# Substitutions in a minibinder against an IPExxxVDY family protein

The target is an IPExxxVDY family protein from a Flavobacteriales bacterium.

Target sequence: MYTLPLKKYKSLQLEADIELDIITIHAQIPPHFMAWCLDDTFSSIFVRQPELFSVSLPKDTESNHVEYYWNDVELSGQMWLIENKGDKGFLYAPKPRPDFWILMKNMEERVELENWIKKIQSISTVQTAYIFPKSKHGKLFWLKALSHL

Starting binder sequence: MSELDSKWRLVKTFEKNGKEYKVLLREEYLENNGDRKVKIVRVVDEDGDYLIEVFKNDKSEEEAVEFTLEIVKEFLDL

Backbone model:
Amino acid sequence: MYTLPLKKYKSLQLEADIELDIITIHAQIPPHFMAWCLDDTFSSIFVRQPELFSVSLPKDTESNHVEYYWNDVELSGQMWLIENKGDKGFLYAPKPRPDFWILMKNMEERVELENWIKKIQSISTVQTAYIFPKSKHGKLFWLKALSHL
Amino acid sequence: MSELDSKWRLVKTFEKNGKEYKVLLREEYLENNGDRKVKIVRVVDEDGDYLIEVFKNDKSEEEAVEFTLEIVKEFLDL
């Protein structure tokens, strides 16, 4: 079931309305090439951000991660591509270790999300991609940096 | 609803804390890949709730299942 430490968590975004969808990507390519592949596939414009995505990892280690951003103004959707590996560690360290995270805000139809996953899987350099279940977002401690998004 | 019965194949079951979980597998053609198939692995609980879905290219069924179970154990506290 669940353990006693889960009851100690201060809920960050556990109101009834969780707005993010998260895609996890396993692909052994550099972040600029991942962004290019997404742009080619979706006609997106992922722009590398001048400020890195900064998170506090366990044991007071601050790590900085490459971040790309796309604002689809026609659909009012916002998307971030964030590298799992940073200068001081990983957003998610256990194996099998992902390489990239896509965070999506204002994606309203799950059918469209499933179509996104299928298209990402069609990219030849992508080993796999999957939707990270919303019910398990609490296990991603680095999501507390959402105030920076 | 039993959309899982028509195209999904039960590959494995396991138990954790008195709950039963089913590992289901399906092959699907991706729209952009023509005749190429990918393997889709799902893990569902007793109520049919979806826990995770993983797409794997170029892996055997056994490898795709093992990869998915490793993710489920680490991400979903199983």

Every structure and outcome described here is a model prediction, not an experimental result.

## E31→K

Modeling suggests that, upon E31→K, the binder gains affinity for the target. Neither side chain makes steady contact from this loop position. The pose shifts, and binder V54 stops packing against target T128. The charge reversal may act indirectly, but the contacts do not explain the gain. This mutant becomes the current lead.

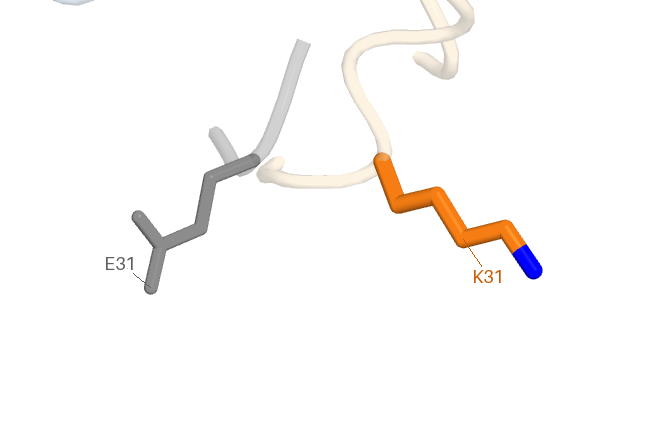
E31→K, with the old binder laid onto the new pose and no target residue near enough to draw; close-ups show old side chains in gray, new ones in orange and target residues in blue. Here and below, any dashes link polar atoms that lie close in one sampled model; the text goes by what most predictions agree on, which may be fewer bonds.

## V54→M

The likely effect of V54→M is that binding gets much weaker. Valine, in the binder's fourth strand, packs against target Y130, whereas the methionine mutant has no reliable pose. A compact, β-branched residue suits a strand and may fit this ring better than a long, flexible one. V54 stays.

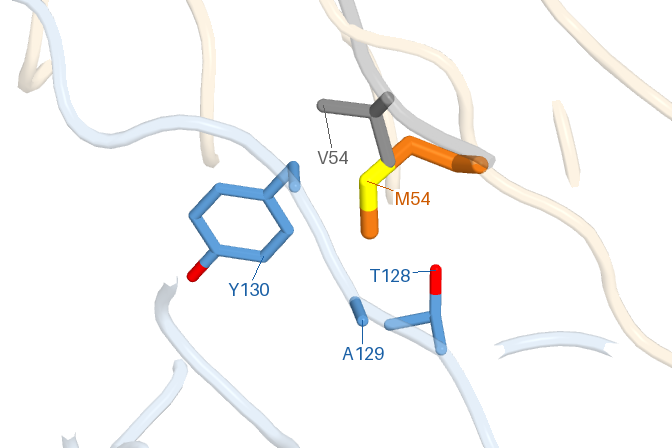
V54→M beside target T128, A129 and Y130.

## F55→Y

With F55→Y, the binder may well bind the target more avidly. Both rings, projecting from the fourth strand, pack against I117, K118 and Q121 of a target helix. A backbone hydrogen bond to target T128 persists, while a main-chain bond with target A129 is lost. The hydroxyl may suit the partly polar surroundings, though no new contact accounts for the gain. Y55 joins the current lead.

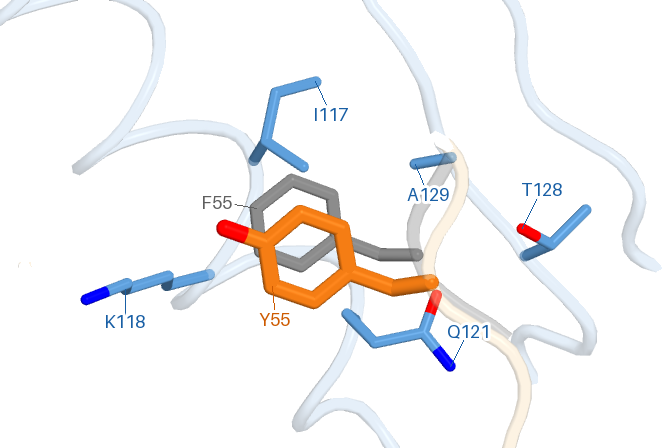
F55→Y with target I117, K118, Q121, T128 and A129.

## V54→S

Modeling suggests that, upon V54→S, the binder loses much of its affinity. Serine gives up the packing on target Y130 and only grazes T128. Since both a longer residue and a smaller, polar one fare badly, the site seems to need valine's shape as well as its nonpolar surface. The substitution is dropped.

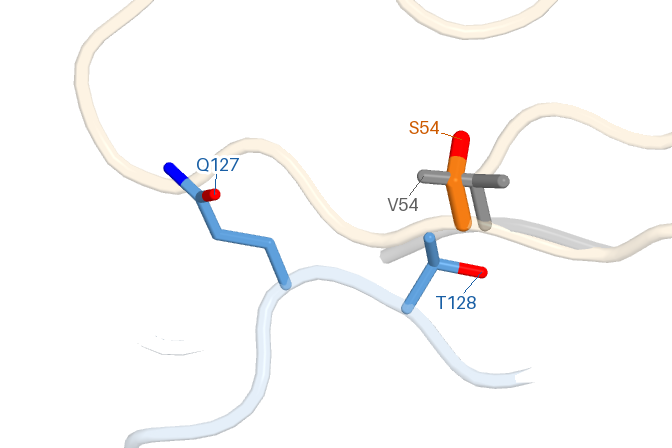
V54→S near target Q127 and T128, with the old binder laid onto the new pose.

## R36→K

The likely effect of R36→K is that binding gets neither stronger nor weaker. The exchange preserves a positive charge in the binder's third strand, and neither residue steadily touches the target in this pose. The current lead is unchanged.

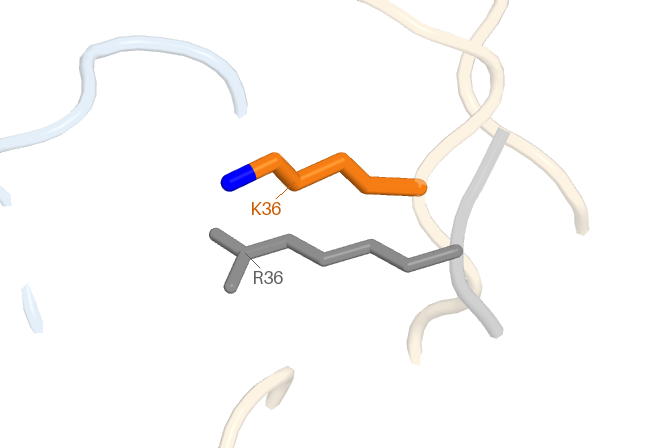
R36→K, with no target residue near enough to draw.

## E74→T

With E74→T, the binder may well bind far less avidly. Glutamate, in the binder's helix, packs on target P94 and makes a backbone hydrogen bond to target K139. Threonine loses both and packs on target Y92 instead. Its shorter reach, missing charge and poorer fit to a helix could all contribute. E74 stays.

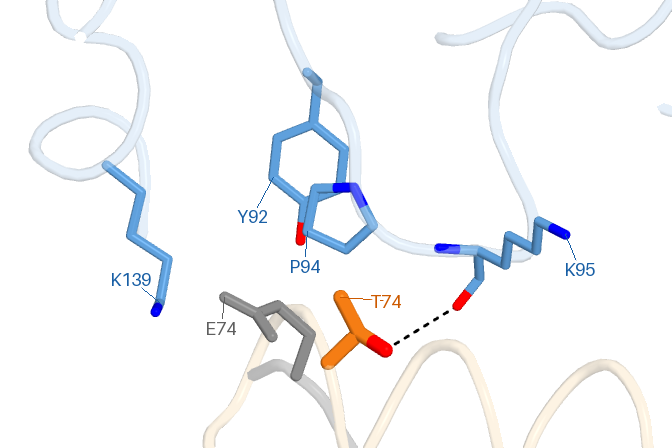
E74→T with target Y92, P94, K95 and K139.

## E53→R, I71→Q, E74→R and L76→F

Modeling suggests that these substitutions together cost the binder much of its affinity. No dependable pose emerges. In principle, R53 in the fourth strand could relieve the repulsion between binder E53 and target E114. In the helix, however, Q71 puts a polar group where isoleucine packs on target P96 and Y130, R74 reverses a charge near target K139, and F76 adds bulk where leucine skims target K136. The loss cannot be assigned to any one substitution, and none is kept.

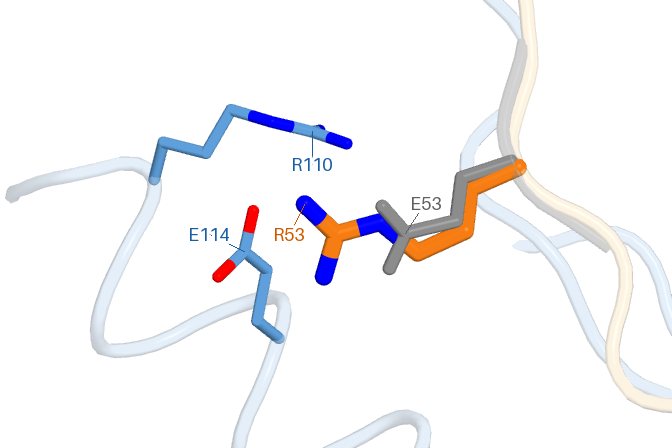
E53→R near target R110 and E114, with the mutant laid onto the earlier pose.

## D77→M

The predicted effect of D77→M is that binding gets much weaker. Aspartate, in the binder's C-terminal loop, forms a salt bridge with target K139; with methionine, the complex cannot be placed with confidence. An acidic residue plausibly suits this lysine-bearing patch better than a nonpolar one. D77 stays.

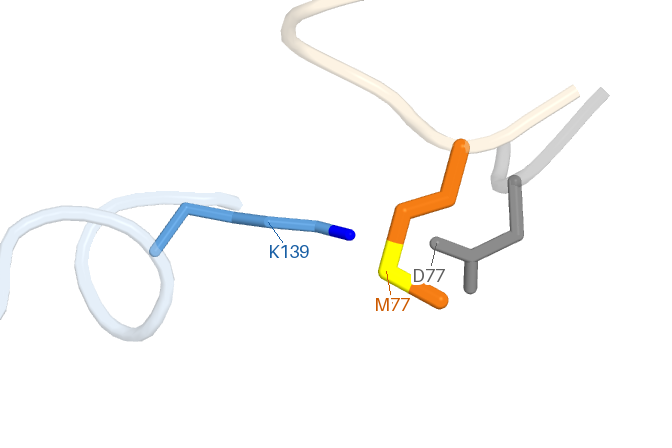
D77→M near target K139, with the mutant laid onto the earlier pose.

## F75→K

With F75→K, the binder may well hold the target far less tightly. Phenylalanine, near the end of the binder's helix, packs against target F132, P133 and K136, with a backbone hydrogen bond to K136. The lysine mutant yields no convincing pose, probably because it brings a positive charge to a nonpolar patch flanked by lysines. F75 is retained.

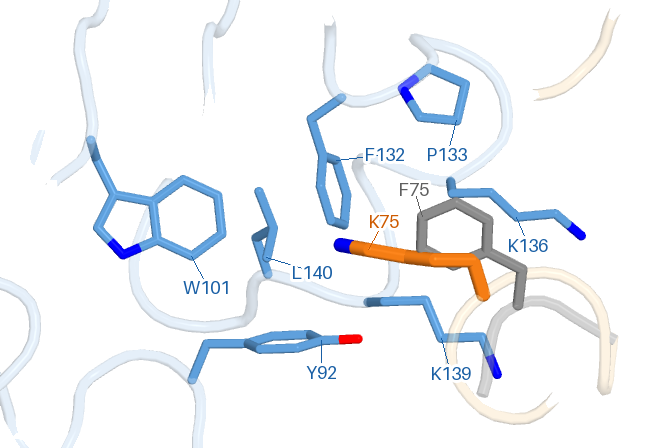
F75→K among target Y92, W101, F132, P133, K136, K139 and L140, with the mutant laid onto the earlier pose.

## L51→F

Modeling suggests that, upon L51→F, the binder loses considerable affinity. Leucine, in the fourth strand, only brushes target P133, S135 and K136, yet its replacement leaves the pose uncertain. Such light contacts explain little, although a rigid ring might crowd the interface edge or the binder's own fold. The substitution is discarded.

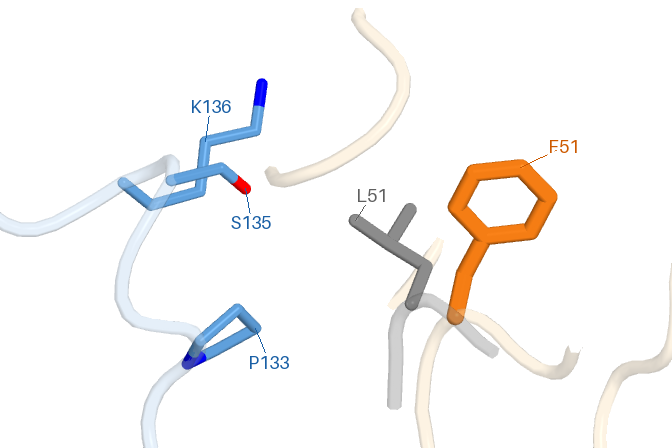
L51→F beside target P133, S135 and K136.

## K56→Q

The likely effect of K56→Q is that binding gets much stronger. Lysine lightly touches target Q127 and T128, and glutamine adds only a glancing contact with target Q121. The larger changes involve its neighbors along the chain. Binder Y55 trades its backbone bond to T128 for a main-chain bond with target A129, while binder N57 gains hydrogen bonds to the backbone of target V126 and Q127.

Main-chain bonds of this kind are how β-strands pair. A neutral amide at position 56 may let the binder's fourth strand settle more closely along the target's strand. This mutant becomes the current lead.

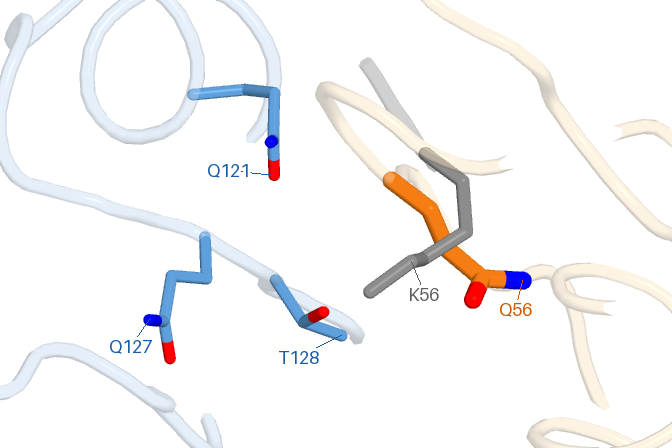
K56→Q with target Q121, Q127 and T128.

## V54→L, E70→M, E74→W and F75→W

With these substitutions, the binder may well bind far less avidly. L54 still packs on target Y130. In the binder's helix, M70 adds target K95 to the existing P96 contact, and W74 spreads from P94 across Y130, F132, P133 and K136, moving the backbone bond from K139 to K136. W75 meets target Y130 and P133 but lacks phenylalanine's contacts with F132 and K136.

The pose shifts. Binder Y55 regains its bond to target T128 and binder D77 pairs with target K136, but binder E28 loses its salt bridge to target K118, and binder L30 leaves K118 and Q121. Added bulk on one side may pry the other side loose, though no substitution can be singled out. All are set aside.

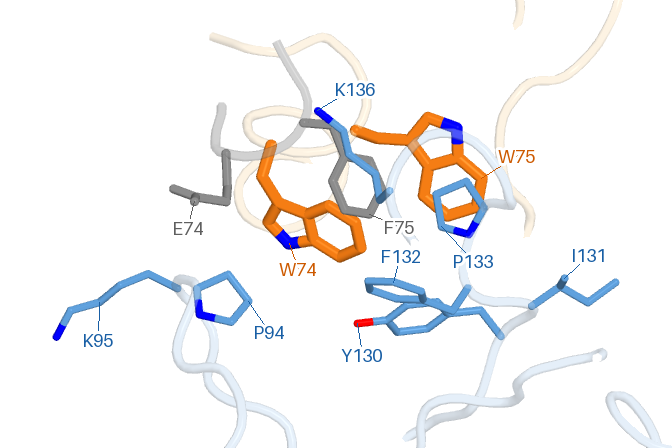
E74→W and F75→W with target P94, K95, Y130, I131, F132, P133 and K136.

## N33→R

Modeling suggests that, upon N33→R, the binder retains its affinity. Asparagine grazes target S122 from a loop, and arginine extends this faint contact to I123 without forming a salt bridge. The position appears peripheral, and the current lead keeps N33.

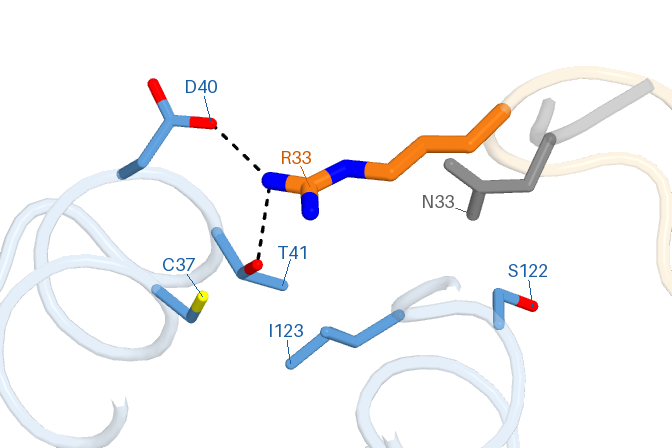
N33→R with target C37, D40, T41, S122 and I123.

## R36→K, Y50→E, L51→V and N57→S

The predicted effect of this combination is that binding gets stronger. Where R36 barely reaches target S124, K36 packs on S122 and hydrogen-bonds to the backbone of Q121, I123 and V126. These lie around the end of a target helix, where exposed carbonyl oxygens can welcome an ammonium group. Binder L30 and N32 also gain packing on S122, and N32 bonds to its backbone.

In a binder loop, S57 keeps a hydrogen bond to target Q121 and the main-chain bond with Q127, but gives up asparagine's packing on Q121 and its bonds to the Q121 and V126 backbone. The shorter serine may make room for K36. Position 50, also in a loop, has no steady contact before or after, and V51 just touches target P133. The salt bridge from binder D77 to target K139 disappears, so that pairing seems dispensable here.

R36→K alone is neutral in an earlier lead, so any benefit from it probably depends on context. The substitutions share the credit, and all enter the current lead.

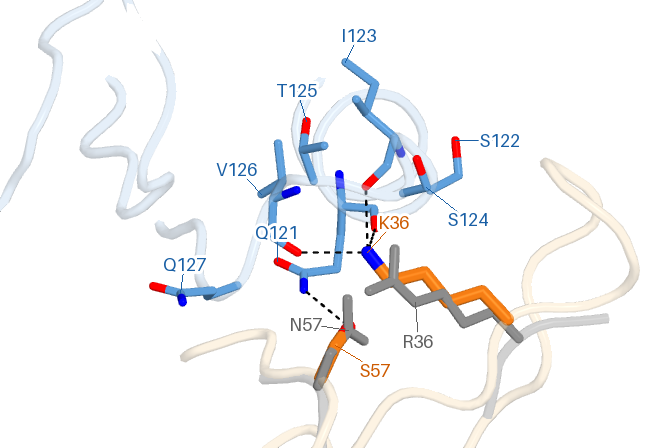
R36→K and N57→S beside the target segment from Q121 to Q127.

## K36→V, I52→L, V54→P and F67→L

With these substitutions, the binder may well bind much less avidly. No trustworthy pose remains. V36 cannot supply lysine's hydrogen bonds, L52 and P54 reshape the strand surface that meets target Y130, and proline also lacks a backbone NH for strand pairing. In the helix, L67 removes a ring that packs on target H26, P96 and T128. Any of these could contribute, and none is carried forward.

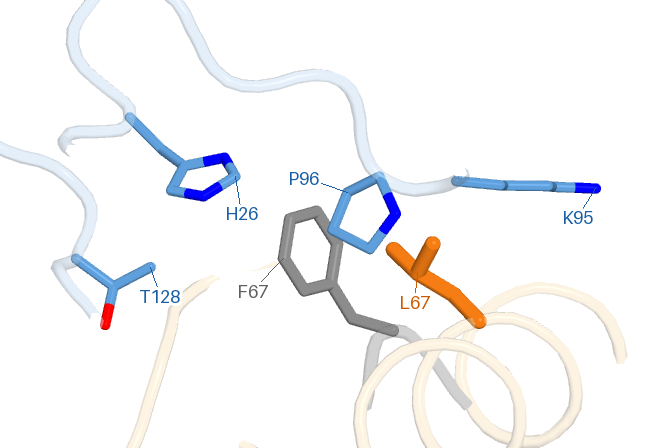
F67→L with target H26, K95, P96 and T128.

## F75→I

Modeling suggests that, upon F75→I, the binder's affinity stays about the same. Isoleucine keeps the packing on target F132, P133 and K136 and adds Y130, but loses the backbone bond to K136. Binder L76 gains packing on P133 and K136, and binder D77 forms a salt bridge with K136. Set against the lysine mutant, this suggests that nonpolar character matters more here than aromaticity. The current lead keeps F75.

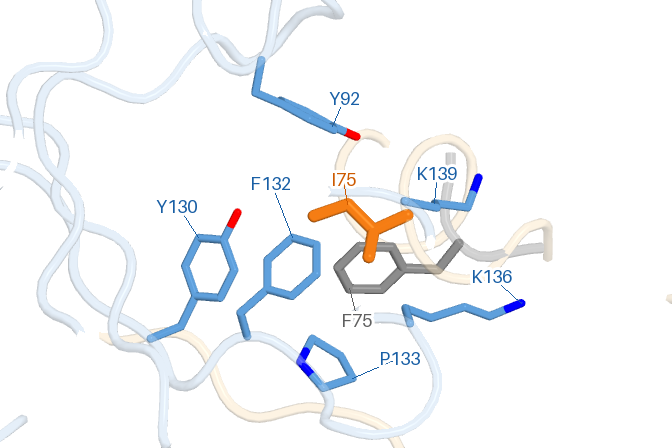
F75→I with target Y92, Y130, F132, P133, K136 and K139.

## The final design

The best design carries E31→K, R36→K, Y50→E, L51→V, F55→Y, K56→Q and N57→S. It is predicted to bind far more strongly than the starting binder, with a confidently modeled interface.

Final binder sequence: MSELDSKWRLVKTFEKNGKEYKVLLREEYLKNNGDKKVKIVRVVDEDGDEVIEVYQSDKSEEEAVEFTLEIVKEFLDL

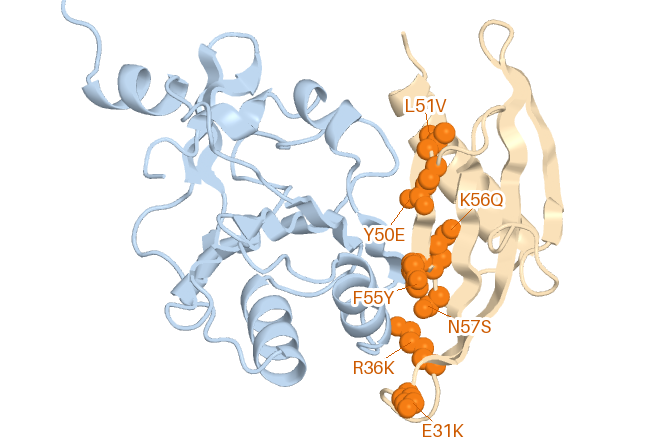
The final complex, with the target in pale blue, the binder in pale orange and side chains that differ from the start as orange spheres.

## What this target wants from a binder

The predictions favor a binder strand paired with the target's Q127–A129 segment through the backbone of positions 55 and 57. Along it, they favor I52 and a compact V54 against target Y130, tyrosine at 55 against target I117, K118 and Q121, and glutamine over lysine at 56.

At the target's K118–S122 helix, the favored arrangement has an acidic E28 opposite K118, a nonpolar L30 packing alongside, and N32 and K36 donating hydrogen bonds to the target backbone. Lysine at 36 is favored in company with other substitutions, including a small serine at 57. Lysine is also preferred to glutamate at binder position 31, for reasons the contacts leave open.

On the binder's helix, the models favor nonpolar F67 and I71 against target P96, and phenylalanine or isoleucine at 75 against target F132 and P133. Acidic residues fare better than the replacements tried at 74 and 77, near the target's lysines.

The predictions disfavor methionine or serine at 54, phenylalanine at 51, threonine at 74, lysine at 75 and methionine at 77. They also caution against adding several bulky residues at once, since more contact in one region can come with lost contact in another.